Nanobody mutants against a Crassostrea IMPACT homolog

The target was the Protein IMPACT homolog from Crassostrea, possibly a single domain of it. The site comprised beta strands with adjoining loops and part of a helix.

Target sequence: MYITGKSVEDNGNRFIGHATTAISYKQIRKSIVEVMRKEGVPSATHNVYAFRFQGQDGTIHEGSDDDGEYGAGRHLLKSLTDHEINNVLVIVSRWFSGNKLGPRRFTHISEVGLSAAKKLANNGLRKCIVLIPQ

Starting nanobody sequence: QVQLQESGGGLEQPGGSLRLSCATSGVIDGLKGVGWYRQAPGKQRELVATFSSDGITNYADFVEGRFTISRDNAKNTVYLQMNGLRPEDTAVYYCHAEEAFPGSTPTYYYWGQGTQVTVSS

The predicted pose of the binder on its target:
């Protein structure tokens, strides 16, 4: 269901990305709920996410959530867009150490988010809906 | 889910004007923001103008006062008045909207299909 990419640690801060195939708003909503039930994820300080999929009408549908990490959701979405990655929901979990990273946090968020998304694509996963939580 | 439909693109001469329209299927006043982006062949999509729910407008530097974004809440329509057109303004112009709900995650970003603007010398 979810593909987990690389993790990054910087001055005690931890970042890790998860990705899943998603092609509808229904899948997005269900996948977000499901990932929040994944062990470790609810304990993250921030669970930033972005999605991008092409609907049946041919148009692109996008969304993001900073989850308290100001600007991170839009940054993650831009990373997906710049790499032409579609039909995906990407979630980046961050555990804040107490040591601020400034702009460097965005580099980590992009890196771990793209790692998961690219790993998902390289697994040869089908375009079919893999799982619908219900 | 908000649907966006652009119109008003076309062919124009340098120095000419066009008015782009974007009809929205949702209540435009309830959106977090609306705006226009453009994409020329071989280039990345770039911001042209935004109109936030606060009534604040923002323009890319290349606009140089030539374009004006506006909205008509009664018609649920966003406009881009384009004056002083230049060949470098040639691109597909996309309407964009952001929607956020209290207690709802994530923020949703909506795009239209685009309308072609061509400025030929």

Structures and binding outcomes were all computed predictions, and nothing was measured. Residues were numbered sequentially along each chain, without an antibody numbering scheme. Every mutation was in the binder, and each mutant was built on and compared with the reference, the best design up to that point. The starting nanobody had no reliable modelled pose, so its contacts were unknown.

The first mutant carried p.Tyr109Asp, exchanging an aromatic ring in CDR3 for a short acid. It was predicted to bind less avidly than the reference. Its pose remained uncertain, leaving no contacts to explain the decline.

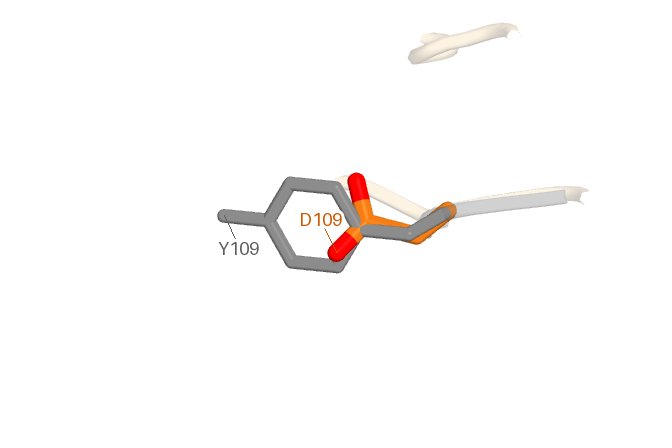
View of p.Tyr109Asp, with the old binder overlaid on the new pose and the old side chain gray, the new orange, and target residues blue (none close enough to draw here). Here and below, any dashes link polar atoms that lie close in one sampled model; only those that persist from model to model count as bonds in the text.

Next, p.Tyr110Lys put a flexible, positive side chain at the neighbouring position. With it in place, predicted binding fell. Again no dependable pose emerged.

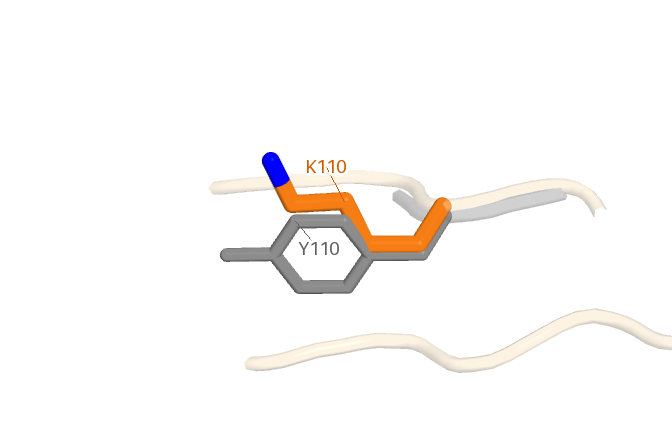
View of p.Tyr110Lys, old binder overlaid on the new pose, with no target residue nearby.

The mutation p.Tyr108His gave CDR3 a smaller, more polar ring. For modelled binding it was detrimental, and the pose stayed unresolved.

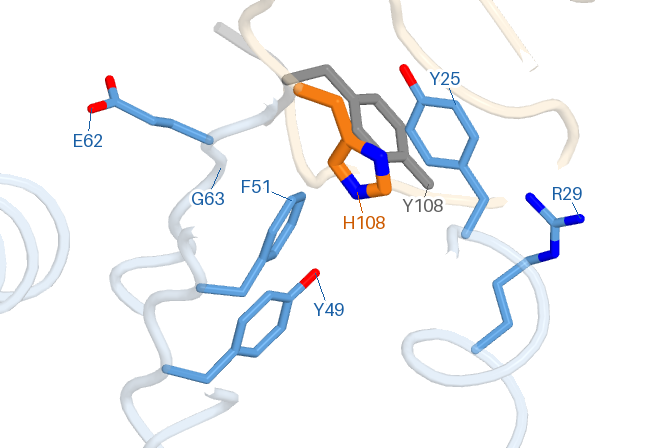
View of p.Tyr108His with target Tyr25, Tyr49 and Phe51.

Then p.Tyr110Gly removed that position's side chain altogether. The substitution reduced predicted affinity, and the binder still could not be placed reliably.

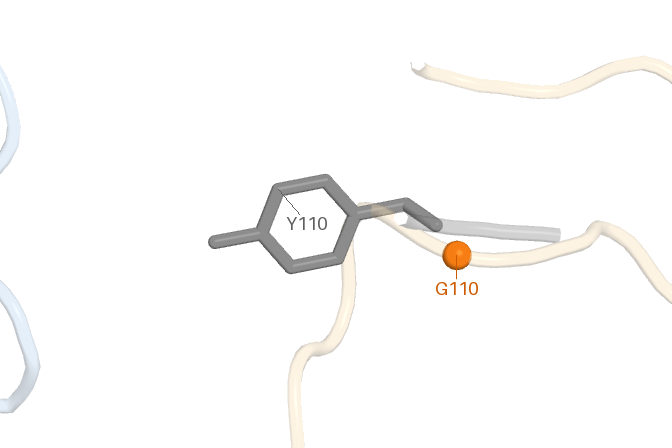
View of p.Tyr110Gly, old binder overlaid on the new pose, with no target residue nearby.

The mutation p.Tyr110Ala cut the same ring back to a methyl group. Once it was introduced, the nanobody became a far tighter predicted binder, and this mutant became the reference. A defined pose appeared, with Ala110 grazing target Thr59, Ile60 and His61 and the backbone of binder Tyr109 hydrogen bonding to that of target Glu62. Losing bulk probably let CDR3 lie against the target strand. Smallness alone could not explain it, given the glycine result; glycine may have left the backbone too flexible.

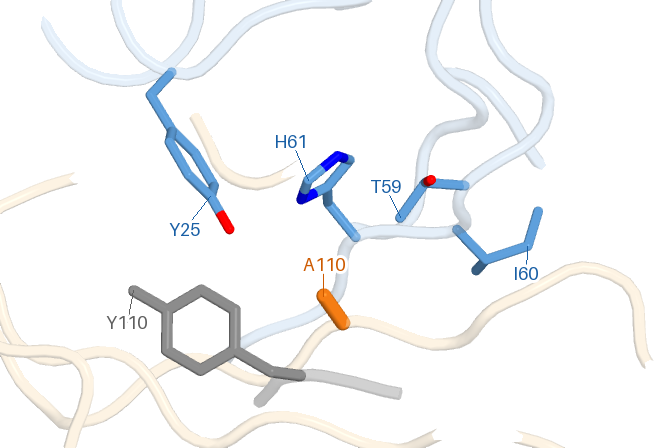
View of p.Tyr110Ala with target Thr59, Ile60 and His61.

The next mutant combined p.Phe101Met, p.Pro106Tyr and p.Tyr108Val in CDR3. Phe101 had rested on target Tyr25 and Arg29, and Pro106 on Asp65. Tyr108 had packed against target Tyr25, Phe51 and Gly63 and hydrogen bonded to Tyr49. The mutant was expected to bind about as avidly as the reference, which was retained. Met101 made no lasting contact and Val108 kept only Tyr25, but Tyr106 lay against target Tyr49, Phe51 and Asp65. Binder Thr105 gained a hydrogen bond to Asp65, while Glu99 lost its packing on Tyr25. Gains and losses may have cancelled.

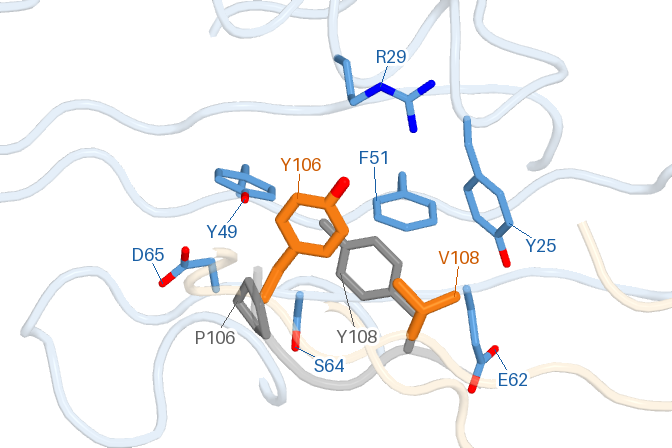
View of p.Tyr108Val and p.Pro106Tyr with target Tyr25, Tyr49, Phe51 and Asp65.

Another mutant joined p.Ile28Leu in CDR1 with p.Tyr108Gln and p.Tyr109Arg. Ile28 had no consistent target contact, whereas Tyr108 had sat among the target's aromatic rings and Tyr109 had paired with the Glu62 backbone. With these in place, predicted binding fell sharply. The pose became unreliable. Replacing both rings with flexible polar side chains was a plausible cause, though no mutation was isolated.

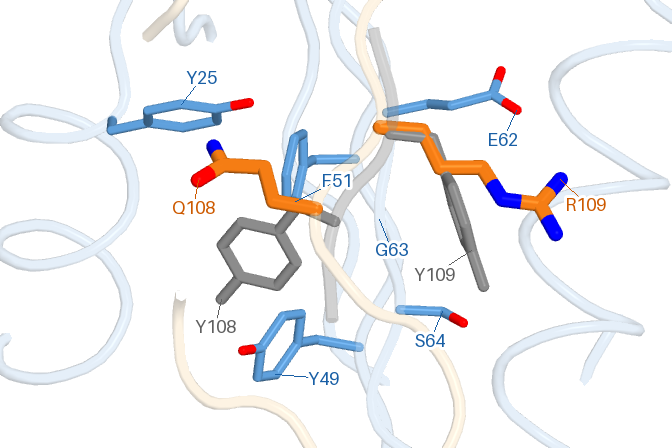
View of p.Tyr108Gln and p.Tyr109Arg, overlaid on the earlier pose, with target Tyr25, Phe51 and Glu62.

The mutation p.Thr107Lys lengthened and charged a CDR3 residue that had no stable target contact. It was strongly detrimental to predicted binding. The pose was lost, for reasons the contacts did not reveal.

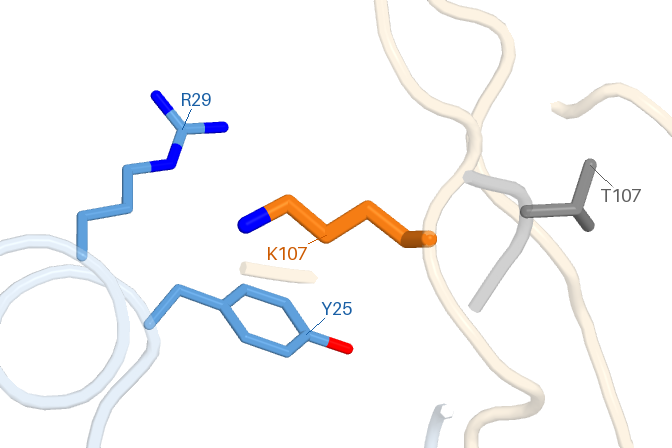
View of p.Thr107Lys, overlaid on the earlier pose, with target Tyr25 and Arg29.

Next, p.Phe101Glu replaced the ring lying on target Tyr25 and Arg29 with an acid. The substitution greatly reduced predicted affinity, and no reliable pose remained. Although glutamate could in principle pair with arginine, this position probably suited a nonpolar side chain, consistent with methionine being tolerated in the earlier combination.

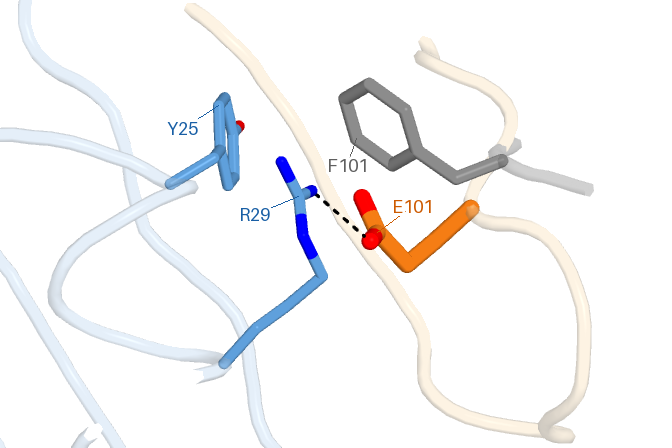
View of p.Phe101Glu with target Tyr25 and Arg29.

In CDR2, p.Ile56Arg put a positive charge on a residue that had no regular contact with the target. Once it was introduced, the nanobody became a tighter predicted binder, and the mutation was carried forward. Arg56 made no regular contact either, so any benefit was presumably indirect.

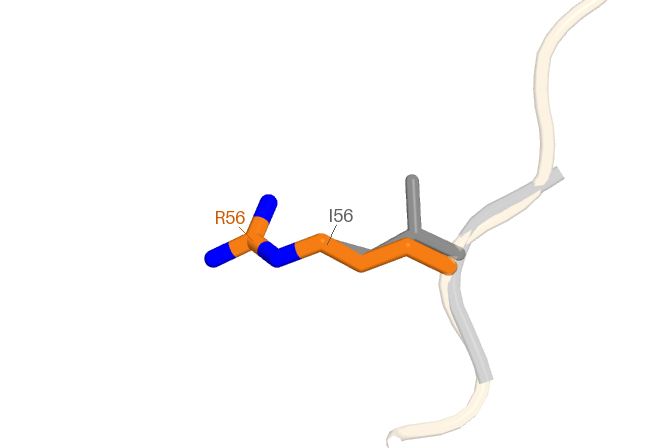
View of p.Ile56Arg, with no target residue nearby.

On this reference, p.Thr107Lys was tried again, with Thr107 now brushing target Gly63 and Ser64. The mutant was predicted to bind far less avidly than the reference. The pose again became uncertain, suggesting that this loop accommodated lysine poorly.

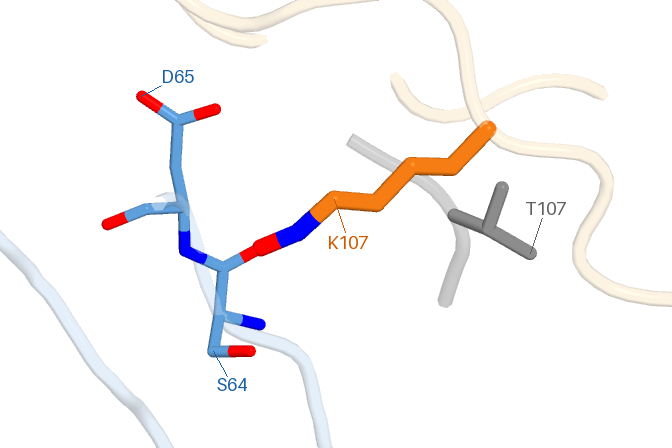
View of p.Thr107Lys with target Ser64 and Asp65.

The reversion p.Ala110Tyr restored the ring where alanine had lightly touched target Thr59, Ile60 and His61. With it in place, predicted binding fell steeply. The pose shifted, and Tyr110 only grazed target Tyr25. Binder Gln1 lost its contacts with Ser24, Tyr25 and Phe53. New contacts, including a salt bridge from binder Glu98 to target Arg74 and a backbone bond from Thr107 to Ser64, did not compensate. The ring probably could not fit against the strand.

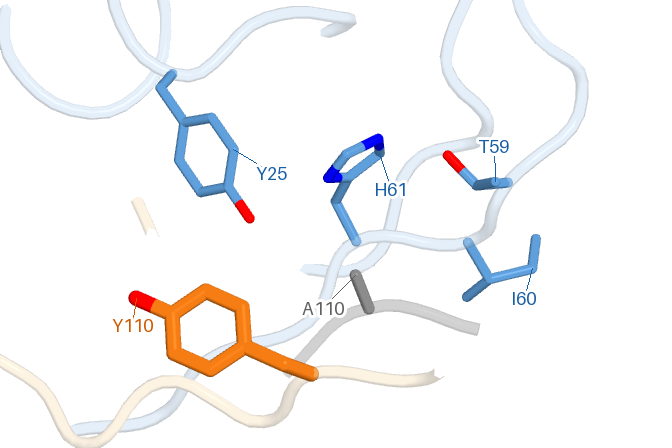
View of p.Ala110Tyr with target Tyr25, Thr59, Ile60 and His61.

The following mutant combined p.Pro106Thr, p.Tyr109Lys and p.Ala110His, at positions that had met target Asp65, the Glu62 backbone and the Thr59 to His61 stretch, respectively. The set was detrimental to predicted binding. Thr106 hydrogen bonded to Asp65, Lys109 kept the backbone pairing, and His110 packed on Tyr25 and bonded to His61. Binder Thr105 also gained bonds to Asp65 and Asp66. However, binder Gln1 and Glu99 lost their hydrogen bonds to Tyr25. Bulk at position 110 may again have displaced the N-terminus, but the mutations were not separated.

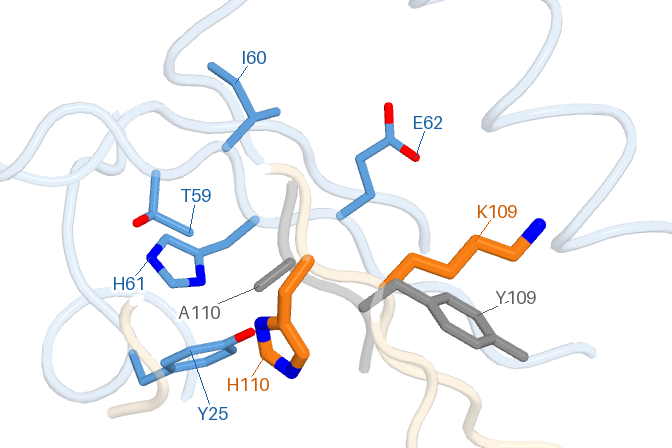
View of p.Tyr109Lys and p.Ala110His with target Tyr25, His61 and Glu62.

Then p.Ala100Ser, p.Pro106Val and p.Thr107Lys were made together. Ala100 had no lasting target contact, Pro106 had packed on Asp65, and Thr107 had skimmed Gly63 and Ser64. The substitutions enhanced predicted affinity, and all three entered the reference. Ser100 remained without lasting contact, and Val106 grazed target Phe51, Ser64 and Asp65. Lys107 formed a backbone hydrogen bond with Ser64, and binder Thr105 bonded to Asp65. Since lysine alone had been unfavourable twice, its effect appeared to depend on its companions. Removing proline perhaps freed the loop to extend the strand pairing, though no single mutation could be credited.

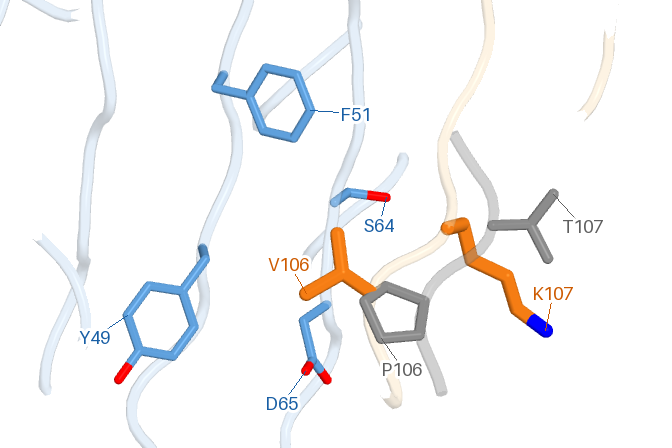
View of p.Pro106Val and p.Thr107Lys with target Phe51, Ser64 and Asp65.

The reversion p.Ala110Tyr was repeated in this loop, where alanine still lightly touched target Thr59 to His61. Once it was introduced, the nanobody became a weaker predicted binder. Tyr110 again only brushed Tyr25, and the Glu98 salt bridge to target Arg74 returned. Binder Gln1 lost its bond to Tyr25 and its packing on Phe53, and Val2 lost its bond to His61. Crowding probably loosened the N-terminus once more.

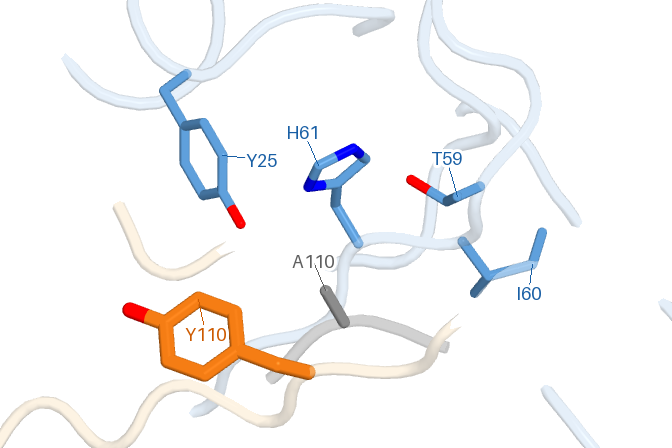
View of p.Ala110Tyr with target Tyr25, Thr59, Ile60 and His61.

The mutation p.Thr105Ile removed the hydroxyl from a residue that had hydrogen bonded to target Asp65. The mutant was expected to bind less avidly than the reference. Ile105 found no stable contact, and although Val106 now packed on Asp65, the backbone bond between Lys107 and target Ser64 disappeared. The threonine had probably pinned this end of the pairing.

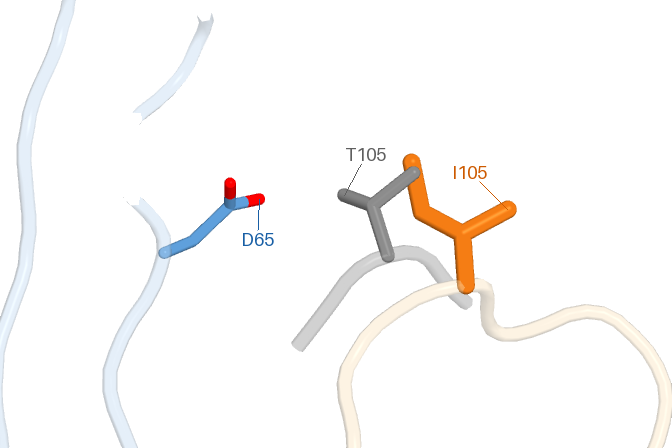
View of p.Thr105Ile with target Asp65.

Next, p.Val106Tyr enlarged the residue that had grazed target Phe51, Ser64 and Asp65. With it in place, predicted binding fell markedly. Tyr106 packed only on Asp65. In the earlier neutral combination it had also reached Tyr49 and Phe51, perhaps because Val108 left room that Tyr108 occupied here.

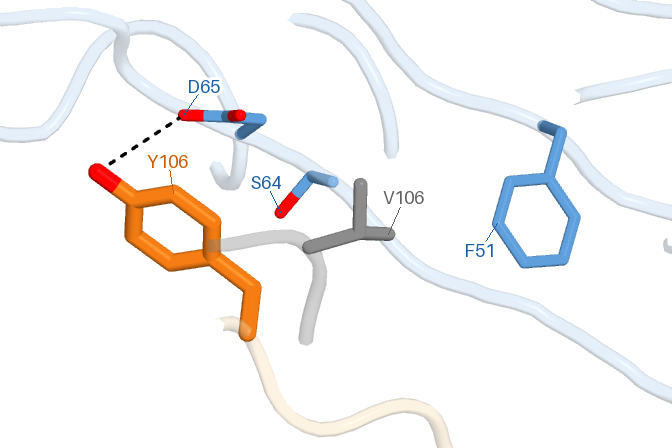
View of p.Val106Tyr with target Phe51, Ser64 and Asp65.

The mutation p.Tyr109Asn changed the residue whose backbone had paired with target Glu62. It was strongly detrimental to predicted binding, and the pose was no longer reliable. Asparagine, like the aspartate tried earlier, favours strands less than tyrosine does, so the backbone may have lost its shape.

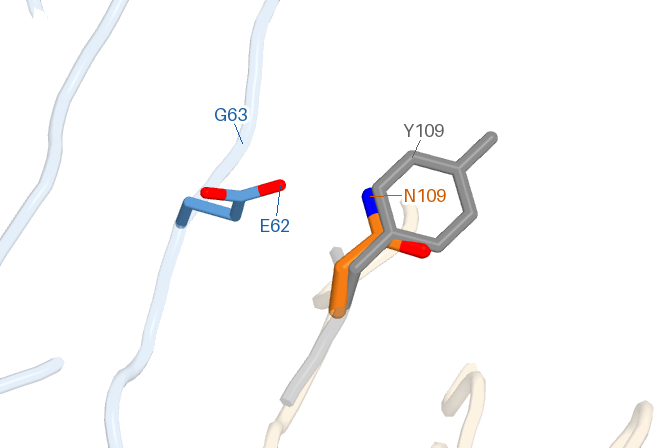
View of p.Tyr109Asn, overlaid on the earlier pose, with target Glu62 and Gly63.

The best design carried p.Ile56Arg, p.Ala100Ser, p.Pro106Val, p.Thr107Lys and p.Tyr110Ala. It was predicted to bind far better than the starting nanobody, with moderate confidence in its interface.

Final sequence: QVQLQESGGGLEQPGGSLRLSCATSGVIDGLKGVGWYRQAPGKQRELVATFSSDGRTNYADFVEGRFTISRDNAKNTVYLQMNGLRPEDTAVYYCHAEESFPGSTVKYYAWGQGTQVTVSS

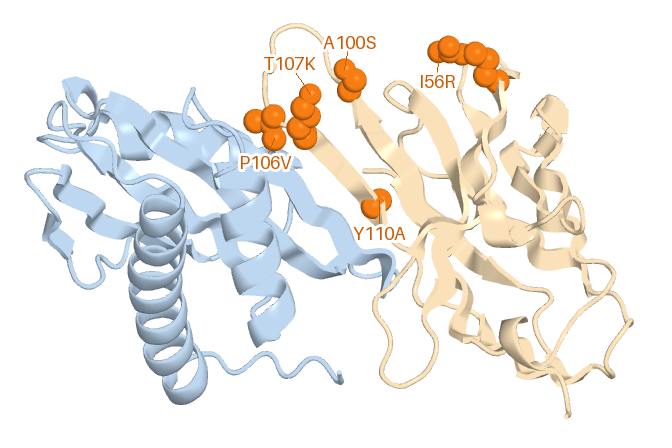
The final complex, with the target pale blue, the binder pale orange and the mutated side chains as orange spheres.

Overall, the predictions favoured a binder that paired its backbone with the target strand, joining binder Trp111, Tyr109 and Lys107 to target Ile60, Glu62 and Ser64. A hydroxyl at binder position 105 secured Asp65. Aromatic rings at 101 and 108 covered target Tyr25, with Tyr108 also reaching Phe51 and Glu99 adding a hydrogen bond to Tyr25. The framework contributed too, with Gln1 to Leu4 contacting target Ser24, Tyr25, Phe53, Asp57, Thr59 and His61.

The predictions preferred alanine at binder position 110, tyrosine at 109, arginine at 56 away from the interface, and lysine at 107 only alongside Ser100 and Val106. They disfavoured glycine or bulk at 110, short polar residues at 109, an acid at 101, isoleucine at 105, and tyrosine at 106 while Tyr108 was present. New contacts elsewhere did not make up for loosening the N-terminus or the backbone pairing.